# Reading the interface between a minibinder and a NusG-like protein

A phenylalanine sits on a strand of the target, a bacterial NusG-like N-terminal domain-containing protein, offering its aromatic ring on a surface rich in arginine and lysine. Facing it is a 66-residue minibinder with two helices. All structures and outcomes here are predicted by computation, and none comes from an experiment.

Target sequence: MATNKPVEVEELFGDLEPASDDKKWYVIRTKPRREKKLAEYAGKAEINYYLPLRESERIYDRRKIVFTKPLFPGYVFVKCNYAQKKQLTITGHTAHFINVRNDQELTDELKNIHFGLQKGAALSETDFLDKGIKVRIKSGSFEGLTGFVKDQKNIREVILQVNLLRQAVCVVVNPENVEIVRQ

Starting binder: MELTKKELLEVFNANAEEAGAWINQVLEENPGDSTEEHIKKMKVPIEYIFEEFQEFVKRYERNKAQ

Modelled complex:
Amino acid sequence: MATNKPVEVEELFGDLEPASDDKKWYVIRTKPRREKKLAEYAGKAEINYYLPLRESERIYDRRKIVFTKPLFPGYVFVKCNYAQKKQLTITGHTAHFINVRNDQELTDELKNIHFGLQKGAALSETDFLDKGIKVRIKSGSFEGLTGFVKDQKNIREVILQVNLLRQAVCVVVNPENVEIVRQ
Amino acid sequence: MELTKKELLEVFNANAEEAGAWINQVLEENPGDSTEEHIKKMKVPIEYIFEEFQEFVKRYERNKAQ
């Protein structure tokens, strides 16, 4: 049961498209520190999941260890049918499932976060922003990334958030690369 | 609201399991080290996991204040 090695998983198995047919998106609240073990099982069972990760490193004796940890501790995103939901439940890694009411909103948020991570964005925890000004990165390494800023004077920190969780992360960008999206 | 003793222990034990896995990996990567050298290197994953545990407690307290 317990392993002698850290669990390593891919962040994504499947896609981040809205659900169709007999599948639904869920947010799984895992038991403490079980996110990677749940994702590992899901991948082997060919169950669509997303577990965004960030890197953290420590240096000792001129060497470095790179740890990875869930971007949103305690949560794994899955797209599954009823039978697959039961499979995930019996692993013992889940505490409960959160139903997703706005499938399109969640998947748009996750695609944007995944895009940022794929481009090498260093995402750090920040407070959820109830009202923000929508922005887009128009140039540079993160061209195409979208997010929110607190106000027009502080366009350096672009906030990416998941409304269902009321959690957010941010990336520091060059203000010259940011444009406000008028909607 | 405070974490219960049971909740605190559950979170700590989960972190301790992960620390053990990282300690094992560090030791496997340095098989020729002396015992003293091994002990020094074991501190890195222990400290990392304790920092993560402290961060979890702070996050829990912040979330309950909202």

Each design mutates the parent, meaning the best binder so far. Residues belong to the binder unless marked as the target's.

## V26->A and R59->V

Q: V26 in helix 1 grazes target I65. R59 in helix 2 rests on target P73, forms a salt bridge with target E125 and hydrogen-bonds to target Q167. What happens when both shrink?

A: The design ranks lower, and the starting binder remains the parent. No reliable pose emerges. Valine cannot make arginine's polar contacts, a plausible cost, though A26 may contribute.

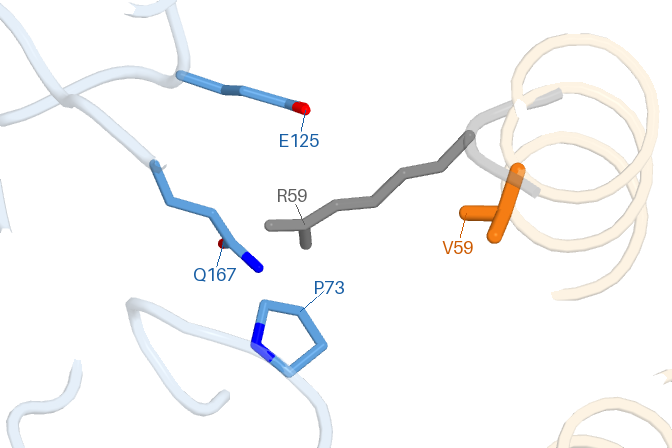
R59->V overlaid on the parent's pose, with the old side chain gray, the new one orange, and target P73, E125 and Q167 blue. These views use one predicted model apiece and draw its polar contacts as dashes; only those that persist from model to model count as bonds in the text.

## P45->V

Q: P45, within helix 2, only brushes the target's phenylalanine, F67. How does valine fare there?

A: The modelled interface improves greatly, making this the new parent. V45 packs against target F67 and V26 against target I65, while E28 and D33 gain salt bridges to target K5 and R63, respectively. Proline lacks the backbone hydrogen a helix needs, so valine probably steadies the helix as well as covering the ring.

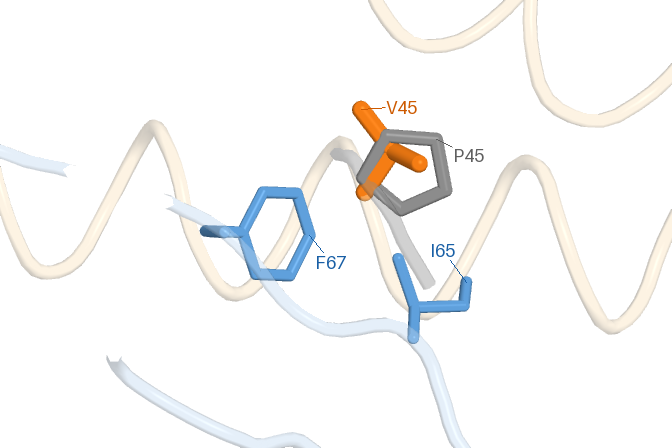
P45->V beside target I65 and F67.

## E28->I

Q: E28 in helix 1 pairs with target K5. What follows from making it hydrophobic?

A: This design ranks lower, so E28 stays. Isoleucine finds no lasting partner, and V26 loses target I65, although W22 gains it. The missing charge pair is the likely cost.

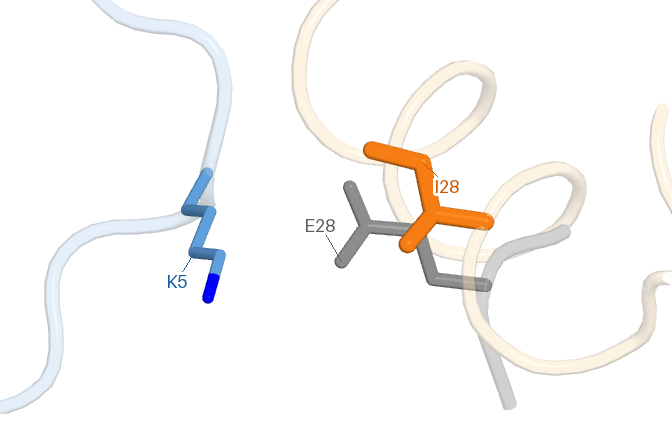
E28->I with target K5.

## E28->Q and Y48->L

Q: E28 forms that same salt bridge, and Y48 in helix 2 lies against target R58 and F67. What do glutamine and leucine do?

A: The modelled interface deteriorates sharply, and the parent stands. The binder cannot be placed with confidence. Losing a charge, an aromatic ring or both could be responsible.

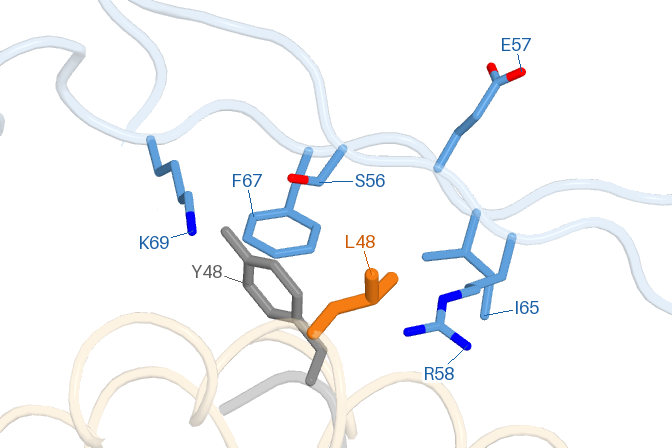
Y48->L among target S56, R58, I65, F67 and K69.

## K41->M and V44->T

Q: In helix 2, K41 touches target Y60 near the like charge of target R63, and V44 nestles among target R58, Y60 and I65. What if the first becomes nonpolar and the second polar?

A: The rank is essentially unchanged, and neither mutation is kept. M41 still meets target Y60, but T44 retains only target R58, and V45 loses target F67. Relief from repulsion may offset poorer packing.

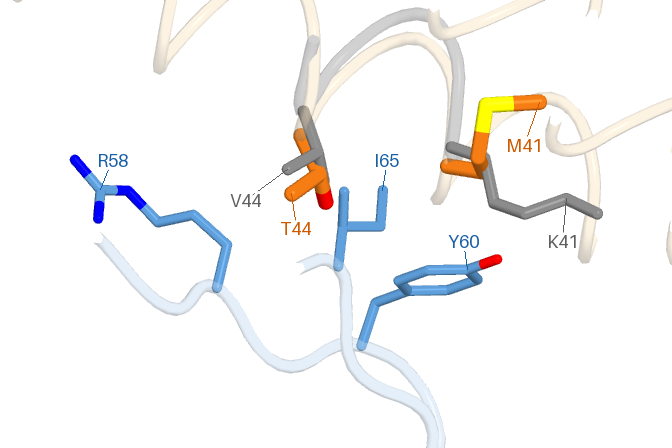
V44->T and K41->M with target R58, Y60 and I65.

## N15->Y and K41->M

Q: N15 in helix 1 leans on target R33, while K41 sits by target Y60 and R63. How does methionine at 41 fare alongside tyrosine at 15?

A: The design ranks higher and becomes the parent. Y15 keeps the contact with target R33, and M41 lightly touches target Y60, R63 and I65. A ring against arginine and one less positive charge could each help, but their effects are not separated here.

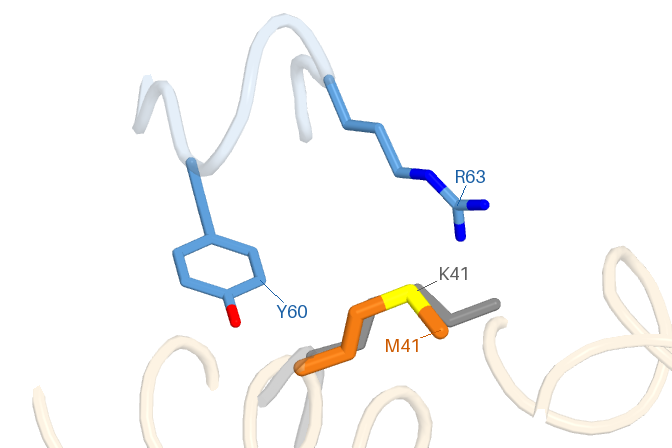
K41->M near target Y60 and R63.

## Q25->R and Y48->I

Q: Q25 in helix 1 rests on target P6, and Y48 on target F67. What comes of arginine and isoleucine in their places?

A: The design ranks far lower and is dropped. I48 reaches target R58 and F67, but R25 only skims target P6 and E8. The binder shifts, pulling A21 off target K5 and P6 and breaking the hydrogen bond from N24 to the backbone of target N4. Either mutation might unseat helix 1.

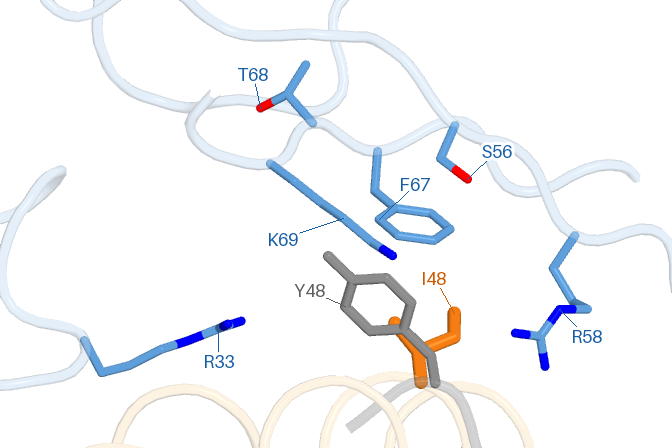
Y48->I with target R33, S56, R58, F67 and K69.

## V44->W

Q: V44 contacts target R58, Y60 and I65. What does a much larger hydrophobic side chain do here?

A: The modelled interface deteriorates severely, so valine remains. No dependable pose is found. Tryptophan is probably too bulky for the space between the helix and these target side chains.

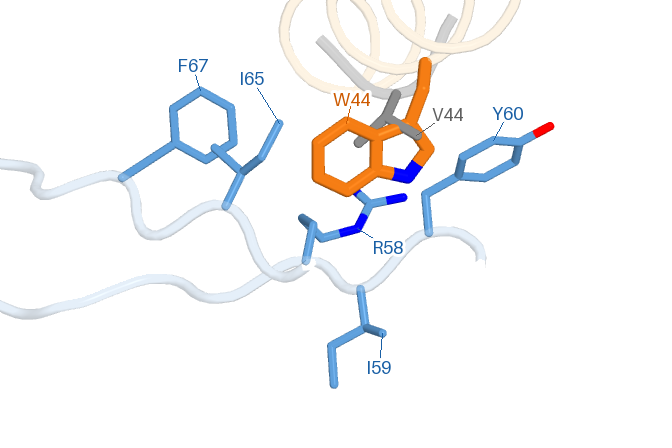
V44->W amid target R58, Y60, I65 and F67.

## W22->K and N63->E

Q: W22 in helix 1 lies across target P6, I65 and F67, whereas N63, late in helix 2, has no steady partner. What if both become charged?

A: The modelled interface improves, and both mutations carry forward. K22 still packs against target F67 and hydrogen-bonds to the backbone of target V66, while E63 forms a salt bridge with target R29. Lysine offers a nonpolar stem and a polar tip, and glutamate suits a basic surface, so either could explain the gain.

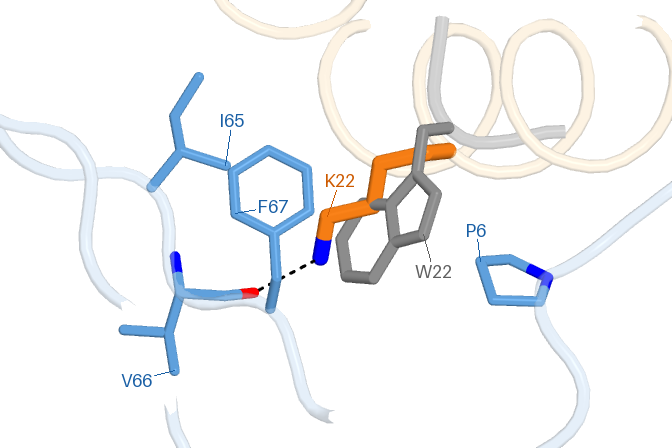
W22->K with target P6, I65, V66 and F67.

## Y15->N and I49->Y

Q: Y15 lies against target R33, and I49 in helix 2 makes no consistent target contact. What results from removing one tyrosine and adding another?

A: The design ranks about level with the parent, which is retained. N15 still touches target R33, and Y49 reaches target F67, while E52 stops packing against target R33. The two effects may be small or may cancel.

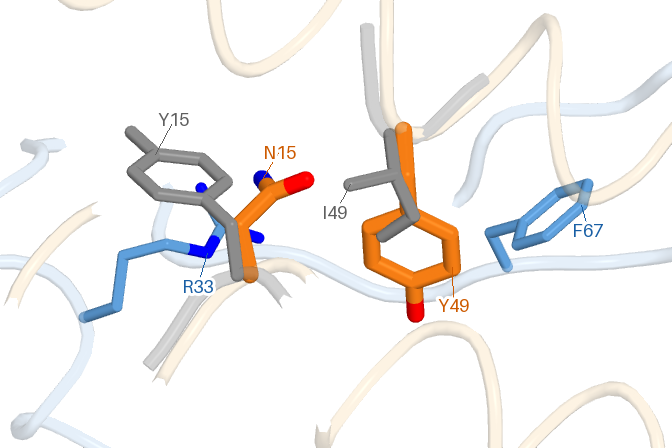
Y15->N and I49->Y with target R33 and F67.

## I49->Y

Q: What if the unengaged I49 becomes tyrosine while Y15 stays?

A: Again the rank holds steady, and I49 is kept. Y49 meets target F67, but salt bridges from E17 to target K37 and from E52 to target R33 disappear, perhaps an even trade. Comparison with the previous design suggests that tyrosine and asparagine serve similarly at 15, at least alongside Y49.

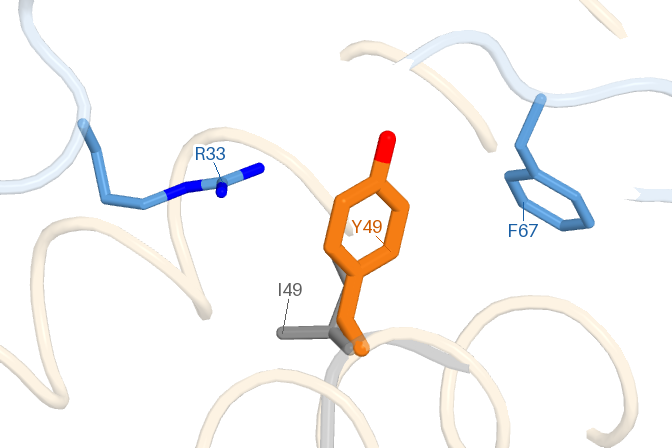
I49->Y with target R33 and F67.

## E51->K and E52->R

Q: In helix 2, E51 pairs with target R58, and E52 with target R33 and K69. What does reversing both charges do?

A: The design ranks far lower, so both glutamates stay. Its placement is uncertain. Positive side chains facing a positive patch probably turn attraction into repulsion, though each mutation's share is unknown.

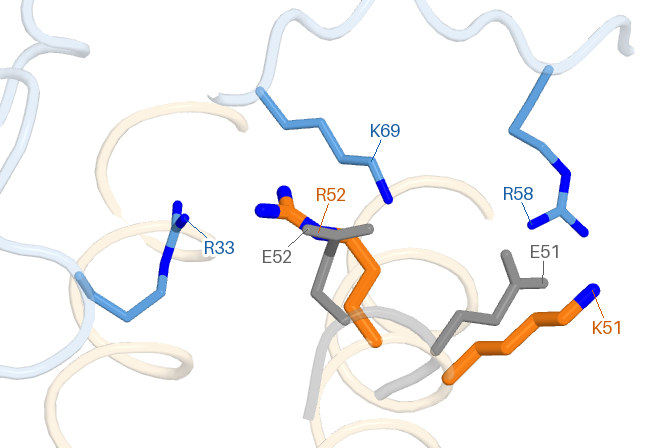
E51->K and E52->R with target R33, R58 and K69.

## V26->I and R59->F

Q: V26 packs against target I65, and R59 touches target P73 near the like charge of target R33. How do isoleucine and phenylalanine compare?

A: The modelled interface deteriorates, leaving the parent in place. I26 keeps target I65, while F59 settles against target R29, and E63 loses its salt bridge to that arginine. The ring may displace the glutamate, but an effect of I26 cannot be excluded.

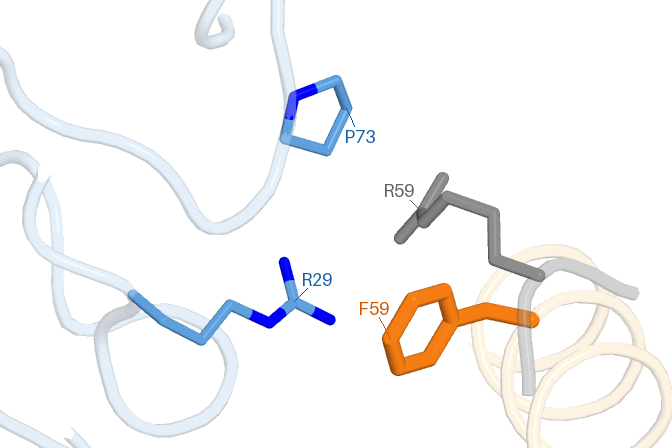
R59->F beside target R29 and P73.

## K40->Y and M41->F

Q: In helix 2, K40 lies on target Y60 and pairs with target D61, while M41 contacts target I65. What happens with aromatic rings at both positions?

A: The design ranks much lower and is set aside. Both rings touch target Y60, and F41 meets target R63, but the salt bridge is gone. V44 also loses target Y60, and helix 1 sheds some packing. The lost charge pair and crowding are plausible causes.

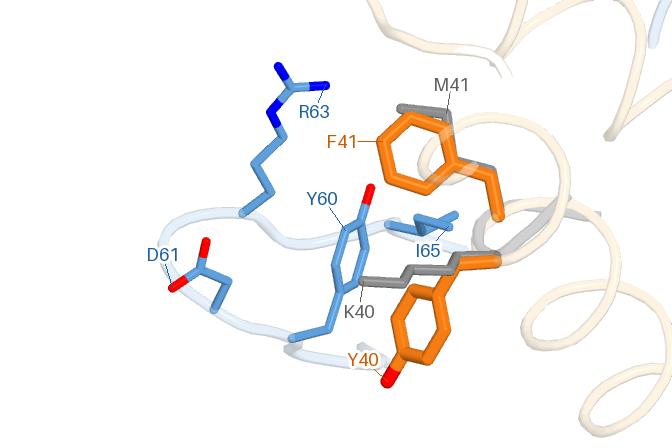
K40->Y and M41->F with target Y60, D61, R63 and I65.

## Q25->N and E52->K

Q: Q25 touches target P6, and E52 bridges target R33 and K69. What follows from shortening the first and making the second positive?

A: The modelled interface deteriorates greatly, and neither mutation is adopted. There is no trustworthy pose to inspect. Repulsion at 52 is a reasonable guess, although N25 may also fall short of the target's proline.

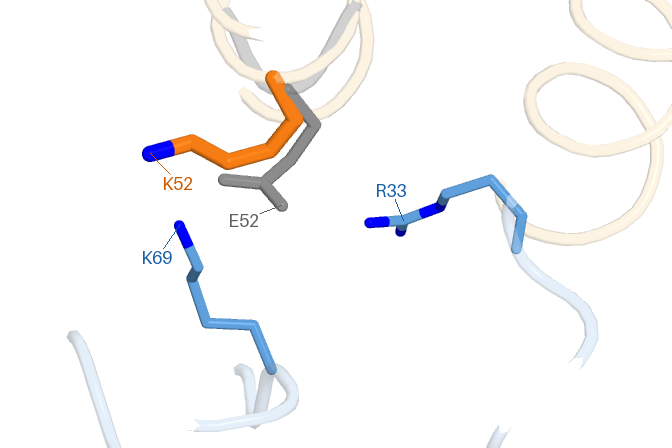
E52->K with target R33 and K69.

## E18->L and Y48->N

Q: E18 in helix 1 forms a salt bridge with target R33, and Y48 covers target R58 and F67. How does the binder respond to leucine and asparagine?

A: It ranks far below the parent, which stays. The prediction settles on no clear arrangement. Leucine cannot pair with a charge, and asparagine offers little packing surface, so both may hurt.

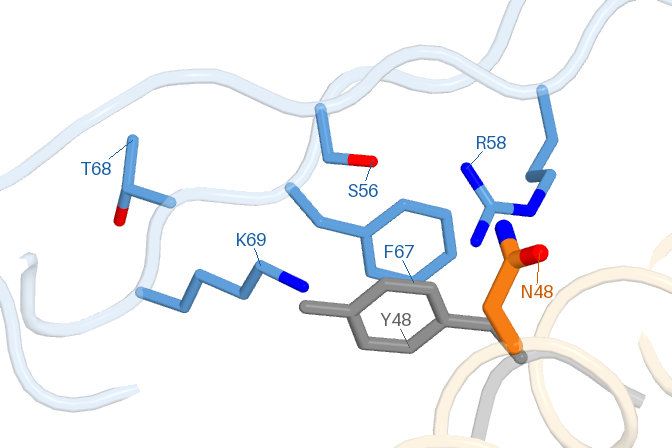
Y48->N overlaid on the parent's pose, with target S56, R58, F67 and K69.

## Y48->F and E52->H

Q: Y48 packs against target R58 and F67, and E52 pairs with target R33 and K69. What if the ring loses its hydroxyl and the acid becomes histidine?

A: The modelled interface deteriorates steeply, and the parent is unchanged. No pose is convincing. Because phenylalanine preserves the ring, the lost negative charge is the more obvious suspect, but the hydroxyl is not tested alone.

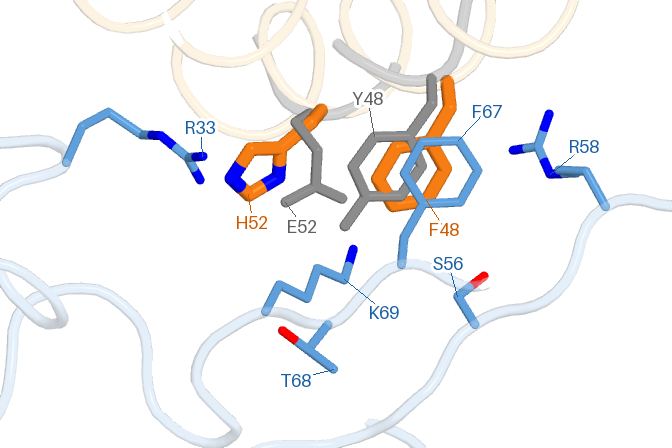
Y48->F and E52->H with target R33, R58, F67 and K69.

## The highest-ranked design

The best design is the parent established by W22->K and N63->E, which also carries P45->V, N15->Y and K41->M. It ranks far higher than the start, and its interface is predicted with confidence.

Final binder: MELTKKELLEVFNAYAEEAGAKINQVLEENPGDSTEEHIKMMKVVIEYIFEEFQEFVKRYEREKAQ

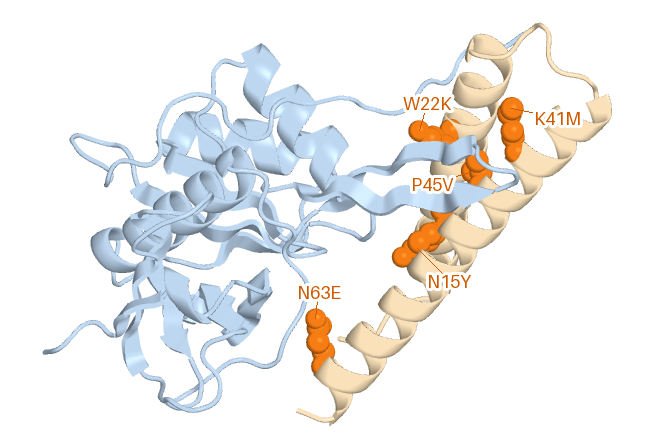
The whole final complex, with the target pale blue, the binder pale orange and side chains that differ from the start as orange spheres.

## What this target wants from a binder

The predictions favor a closely fitted core over target R58, Y60, I65 and F67. That means a compact nonpolar side chain at 44, valine rather than proline at 45, and probably tyrosine at 48, though its replacements always come with a second mutation. K22, V26 and M41 complete this patch, while A21, N24 and Q25 hold the target's N-terminal loop.

Around the core, the predictions favor acids facing the target's basic residues: E18 and E52 at target R33, E51 at target R58, and E63 at target R29. Glutamate also outranks isoleucine at 28, although its salt bridge is not among the final contacts. Positive residues fit where they have a partner, as K22 has in the target backbone and K40 in target D61.

The predictions disfavor tryptophan at 44, paired aromatic rings at 40 and 41, and the combinations that remove the acid at 52 or make 59 hydrophobic. Extra contact with target F67, as from Y49, brings no predicted gain when salt bridges are lost along with it.